Reshaping a nanobody against an SRPBCC family protein

The surface our nanobody covers has two sides. One is mostly loop, offering exposed backbone, an aromatic ring and an acidic side chain. The other is helical, with small residues, a methionine and a second acid. Together they form a patch on an SRPBCC family protein from Alphaproteobacteria.

Here is the target, which may be one domain of the full protein: MTTIQKTVRINADIDSVWAKISDTAGISNLIGFLASSVQNGDTRTCTLDQGGELVEKIISVDPKLKRVMYSITKSPLNMEFHAASMQVNETENGSELVWTVDLLPPESVEHMEPMLAGACADMETTLAS

And here is the starting nanobody, 125 residues long: QVQLQESGGGLVQAGGSLRLSCAASGRTDSIRIVGWFRQAPGKEREFVAAIYWYTGFTKYVDSVKGRFTISRDNSKNTVYLEMNSLKPEDTAVYYCGALTGPGRLPLSVSEIDYWGQGTQVTVSS

Residues are numbered sequentially along each chain, without an antibody numbering scheme. All the structures are models, and every effect on binding is an estimate that no experiment has tested.

On the target, the loop side includes Gly32, Phe33, Leu34, Asp49 and Gln50, and the helical side runs from Pro114 to Thr126. The nanobody reaches the helical side with CDR1, while CDR2 and CDR3 each touch both sides. Each trial makes one or two substitutions in the working design, meaning the best design so far, and is compared with it.

Trial 1. We begin in CDR2 with T55W+F57N. The binder's Thr55 and Phe57 both rest against the target's Phe33 and Met115, and Phe57 also touches Gln50. Predicted binding is much weaker, and the model finds no reliable placement for the nanobody. Tryptophan may be too large for position 55, while asparagine removes an aromatic face from a hydrophobic patch. Either could be responsible.

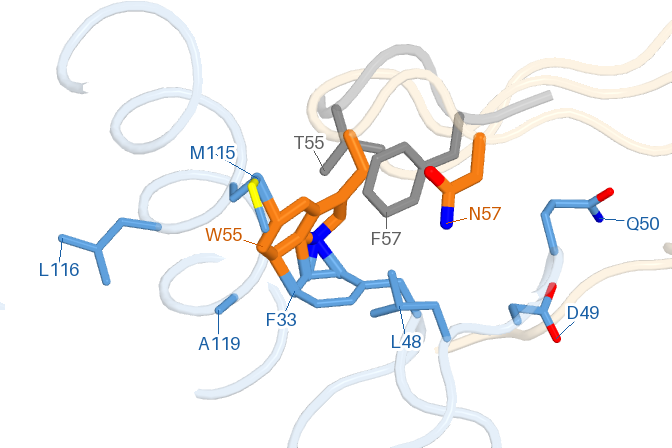
T55W+F57N near target Phe33, Gln50 and Met115, with old side chains in gray, new ones in orange and target residues in blue. Throughout, dashed lines are the polar contacts of just the one model drawn; the text goes by what most predictions agree on, which may be fewer bonds.

Trial 2. Next comes R32Y+Y54F. In CDR1, Arg32 forms a salt bridge with the target's Asp122 and both touches Ala121 and hydrogen bonds to its backbone. In CDR2, Tyr54 lies across target Ala117, Gly118 and Ala121. The pair makes predicted binding far weaker, with no dependable model of the complex. Losing the salt bridge is the natural suspect, since phenylalanine keeps the ring at 54, but the missing hydroxyl may matter too.

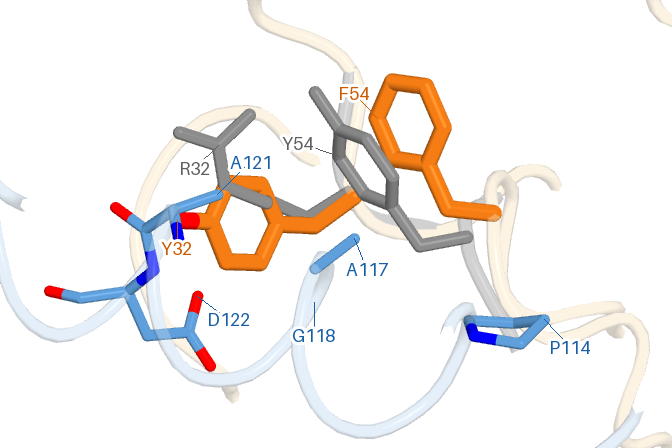
R32Y+Y54F laid onto the earlier design's pose, beside target Ala117, Gly118, Ala121 and Asp122.

Trial 3. Y52K+K59L changes two CDR2 residues that meet the target's Asp49. Tyr52 hydrogen bonds to it and sits against both it and Phe33, while Lys59 makes a salt bridge and a backbone hydrogen bond with it. The result is much weaker predicted binding and an uncertain binding position. Leucine cannot replace those polar bonds, and a lysine at 52 apparently does not compensate.

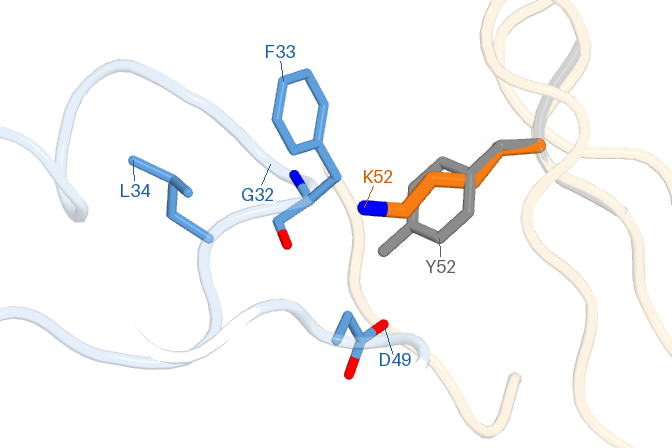
Y52K laid onto the earlier design's pose, near target Gly32, Phe33, Leu34 and Asp49.

Trial 4. Now a single substitution in CDR3, G103S, where the glycine only grazes the target's Gly32 and Phe33. Predicted binding weakens, and the model cannot settle on a complex. Such faint contacts do not explain this. Glycine permits backbone angles that other residues resist, so the loop may need it for its shape.

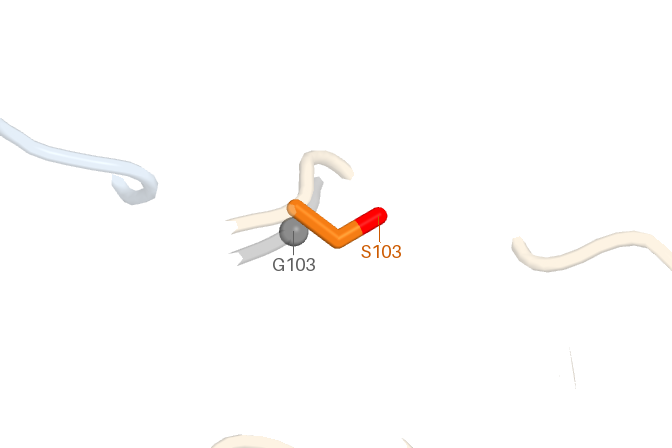
G103S, with no target residue close enough to be drawn.

Trial 5. Back in CDR2, we have T55A+T58V. Thr55 leans on target Phe33 and Met115, and Thr58 just brushes Gln50. Predicted binding is stronger, and both substitutions enter the working design. Ala55 keeps the contact with Phe33 and gives up Met115, while Val58 makes a backbone hydrogen bond with Gln50. Valine's side chain cannot hydrogen bond, so the gain may reflect how the loop settles against the target. We cannot divide the credit between the two.

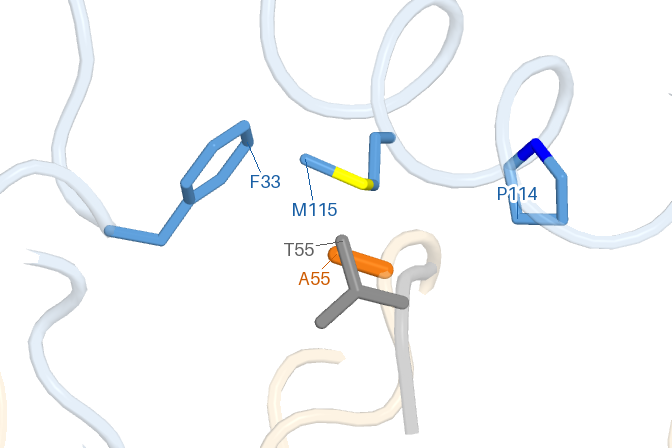
T55A beside target Phe33, Pro114 and Met115.

Trial 6. R104K exchanges one positive residue for another in CDR3. Arg104 hydrogen bonds to the backbone of target Ser28, Gly32 and Leu34, and touches Ala35. With lysine, predicted binding is stronger, so we carry it forward. Lys104 keeps all three backbone partners, adds Ile31, and lies against Gly32 instead of Ala35. Its compact ammonium group probably fits this cluster of carbonyl oxygens better than arginine's broad, flat tip. The gain comes even though the binder's Lys59 loses its salt bridge with Asp49.

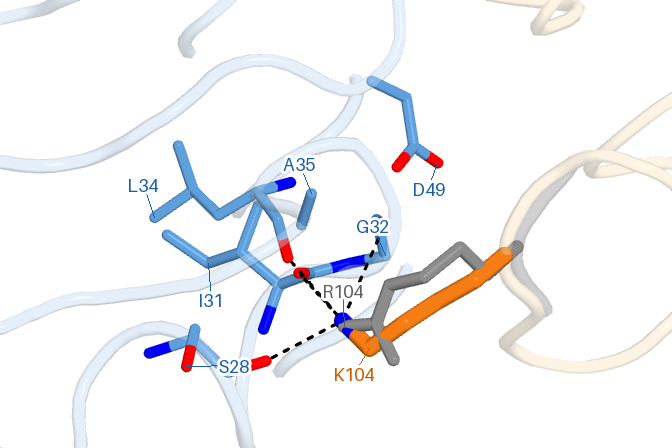
R104K among target Ser28, Ile31, Gly32, Leu34, Ala35 and Asp49.

Trial 7. Y54Q+P102R alters two contacts with the helical side. Tyr54 covers target Ala117, Gly118 and Ala121, and CDR3's Pro102 rests on Asp122, Thr125 and Thr126. Here predicted binding becomes far weaker. Gln54 reaches only Gly118, and Arg102 leaves the helix to touch target Asn29 and hydrogen bond to its backbone. Elsewhere, the binder's Lys104 loses its bond to Ile31 and its packing against Gly32, and Tyr52 no longer packs against Asp49. Reduced coverage of the helix is a likely cause. Notice that an arginine placed near an acid need not pair with it.

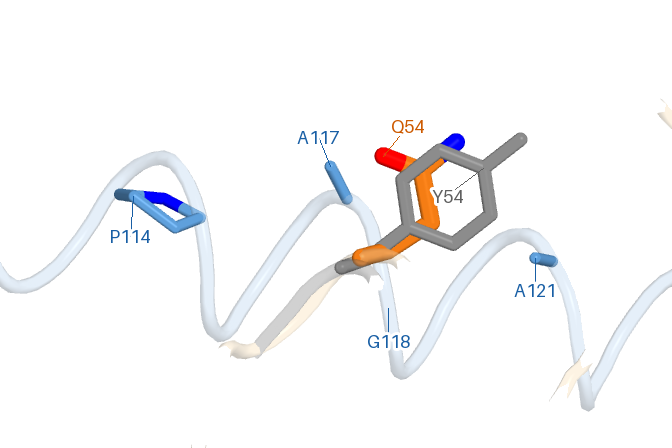
Y54Q over target Pro114, Ala117, Gly118 and Ala121.

Trial 8. In G56T+P102E, the CDR2 glycine has only a glancing contact with target Gln50, and the proline again starts on Asp122, Thr125 and Thr126. Much weaker binding is predicted, without a trustworthy placement. Glutamate would bring a negative charge close to Asp122, and threonine may strain the CDR2 turn. Both explanations remain open.

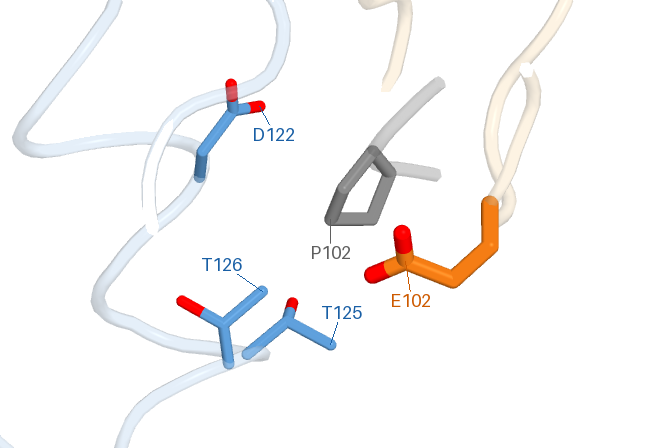
P102E laid onto the earlier design's pose, near target Asp122, Thr125 and Thr126.

Trial 9. R32W+L105K replaces the arginine that engages target Ala121 and Asp122, along with a CDR3 leucine whose backbone hydrogen bonds to Asp49. Predicted binding is far weaker, and the nanobody's position is unresolved. Tryptophan cannot make the salt bridge. Lysine could in principle keep the backbone bond, which points toward position 32, though this pair cannot establish that.

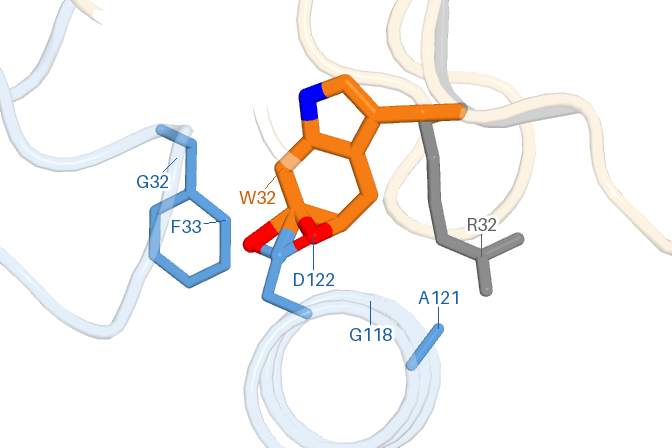
R32W near target Gly32, Phe33, Gly118, Ala121 and Asp122.

Trial 10. A55F stands alone, at the CDR2 alanine that touches the target's Phe33. It leaves predicted binding much weaker, with no convincing complex. We might imagine two rings stacking, but there is probably too little room. This also makes crowding by tryptophan a more plausible reading of trial 1.

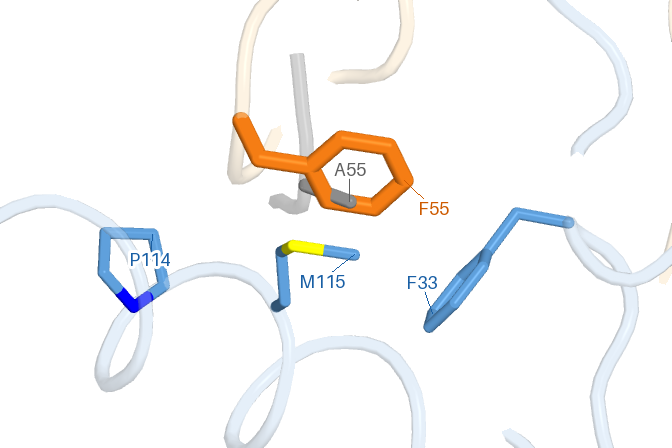
A55F beside target Phe33, Pro114 and Met115.

Trial 11. R32W+G103S combines two substitutions we have met. Arg32 holds target Ala121 and Asp122, and Gly103 is just within reach of Gly32. Once more predicted binding is far weaker and the placement unreliable. Serine was unfavorable by itself, so the tryptophan cannot take all the blame. Still, every variant lacking Arg32 has fared badly.

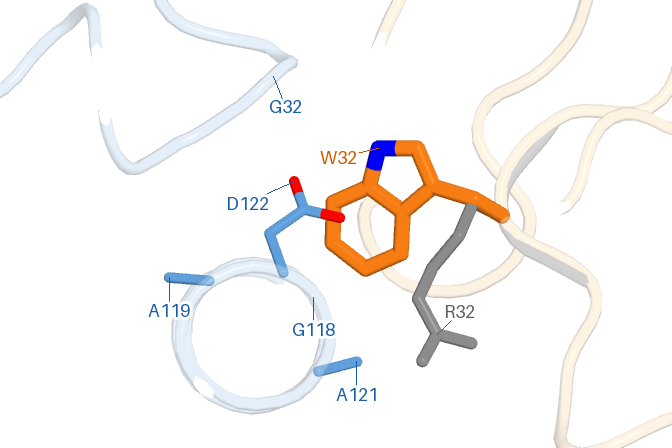
R32W laid onto the earlier design's pose, near target Gly118, Ala121 and Asp122.

Trial 12. P102V+P106D replaces two CDR3 prolines. Pro102 sits on target Asp122, Thr125 and Thr126, while Pro106 has no lasting contact with the target. Predicted binding is far stronger, and this becomes the working design. Val102 touches only Asp122 and Asp106 makes no steady contact, so their own contacts do not explain the gain. Around them, the binder's Lys59 regains its salt bridge with Asp49 and packs against it. Lys104 also moves against Asp49, giving up its bonds to Ser28 and Ile31. Removing proline's backbone constraints may let CDR3 seat differently, but neither substitution is tested alone.

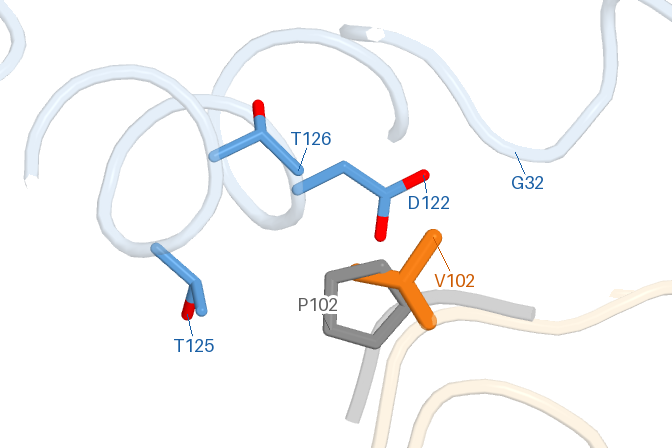
P102V near target Gly32, Asp122, Thr125 and Thr126.

Trial 13. We stay in CDR3 for K104F+D106G. Lys104 now hydrogen bonds to the backbone of target Gly32 and Leu34 and lies against Gly32 and Asp49, whereas Asp106 has no persistent partner on the target. The prediction is for much weaker binding, with no well-defined complex. Phenylalanine's ring has no hydrogen bond donor to offer the carbonyls, and glycine may also loosen the loop.

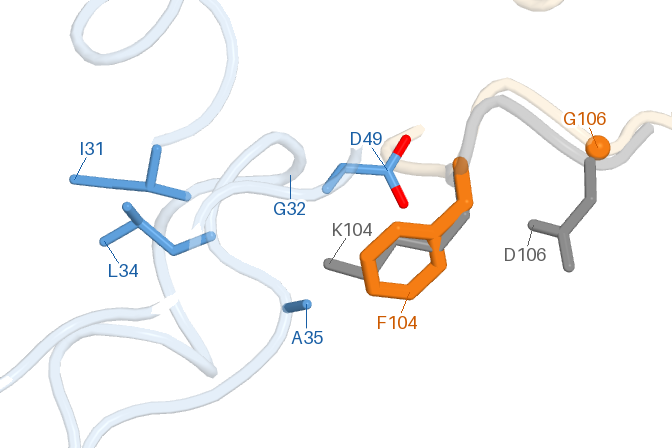
K104F+D106G with target Ile31, Gly32, Leu34, Ala35 and Asp49.

Trial 14. Y52R changes just one CDR2 residue. Tyr52 nestles against target Gly32, Phe33 and Asp49, hydrogen bonding to Asp49 and to the backbone of Gly32. Predicted binding comes out weaker. Arg52 keeps the Gly32 and Phe33 contacts and forms a salt bridge with Asp49, but no longer packs against it. The binder's Lys59 loses its packing and backbone bond there too, Ala55 shifts from Phe33 to Met115, and Leu105 picks up Gln50. The new salt bridge seems a poor trade for the fit that tyrosine supports.

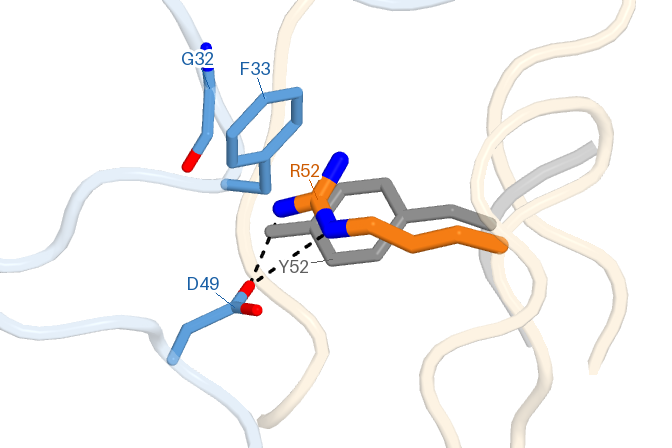
Y52R beside target Gly32, Phe33 and Asp49.

Trial 15. A55V+K104R enlarges the alanine on target Phe33 and restores arginine at the position that engages Gly32, Leu34 and Asp49. Together they give weaker predicted binding. Val55 adds a contact with Met115, and Arg104 has the same partners as the lysine. However, the binder's Phe57 loses Met115, and Lys59 loses its packing and backbone bond with Asp49. The larger side chains may displace their neighbors, which fits the earlier results at both positions.

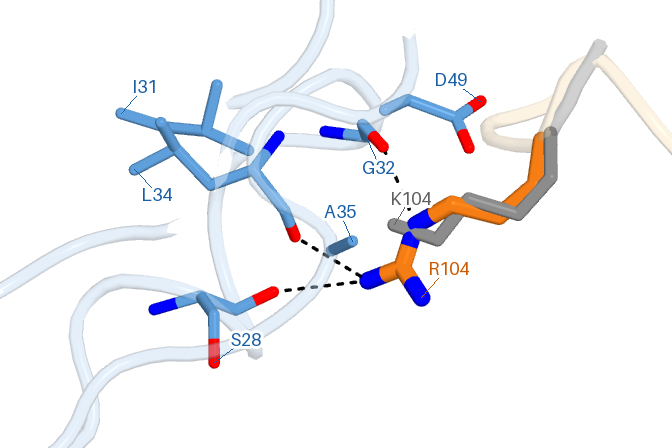
K104R among target Ser28, Ile31, Gly32, Leu34, Ala35 and Asp49.

Trial 16. K104D+L105N changes adjacent CDR3 residues. Lys104 bonds to the target backbone at Gly32 and Leu34, and Leu105 rests on Asp49 and hydrogen bonds to it through its own backbone. Predicted binding is much weaker, and no credible complex emerges. Aspartate would face carbonyl oxygens and another acid, both probably repellent, and asparagine may forfeit the leucine's packing.

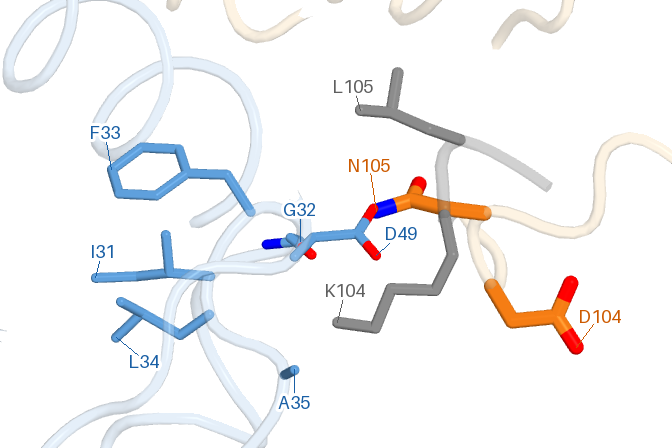
K104D+L105N laid onto the earlier design's pose, near target Gly32, Phe33, Leu34 and Asp49.

The best design overall is the one from trial 12, carrying T55A+T58V+P102V+R104K+P106D. Its predicted binding is far stronger than the starting nanobody's, and its interface is modeled with confidence.

Its sequence is: QVQLQESGGGLVQAGGSLRLSCAASGRTDSIRIVGWFRQAPGKEREFVAAIYWYAGFVKYVDSVKGRFTISRDNSKNTVYLEMNSLKPEDTAVYYCGALTGVGKLDLSVSEIDYWGQGTQVTVSS

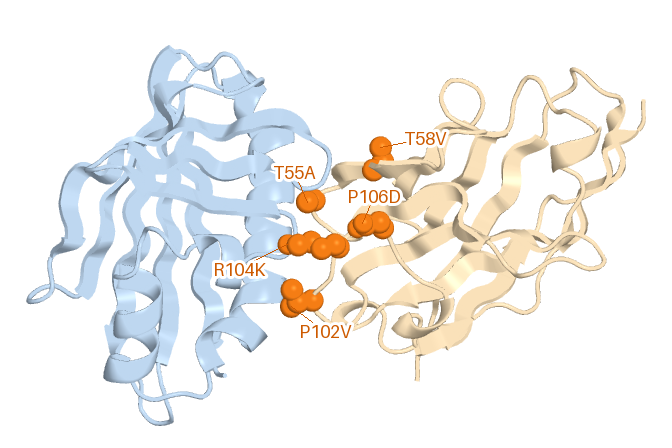
The whole final complex, with the target in pale blue, the binder in pale orange and the side chains that differ from the start as orange spheres.

So what does this target want? On its loop side, the predictions favor a lysine at binder position 104, donating hydrogen bonds to the backbone of Gly32 and Leu34. They favor surrounding target Asp49 with the binder's Tyr52, Lys59 and Leu105, and meeting Gln50 with the backbone of Val58. Against target Phe33, they favor a small residue at 55 beside the aromatic Phe57, which also covers Met115.

On the helical side, the favored design pairs a positive Arg32 with target Asp122, lays the flat ring of Tyr54 over Ala117, Gly118 and Ala121, and places a modest, uncharged valine at 102. Within CDR3, it keeps Gly103 and replaces both prolines.

The predictions argue against bulk at binder position 55, a positive residue in place of Tyr52, and serine at 103. More tentatively, because these changes come in pairs, they discourage aromatics at 32, charges at 102, and aromatic or acidic residues at 104. Throughout, judge a substitution by what happens to its neighbors' contacts as well as its own.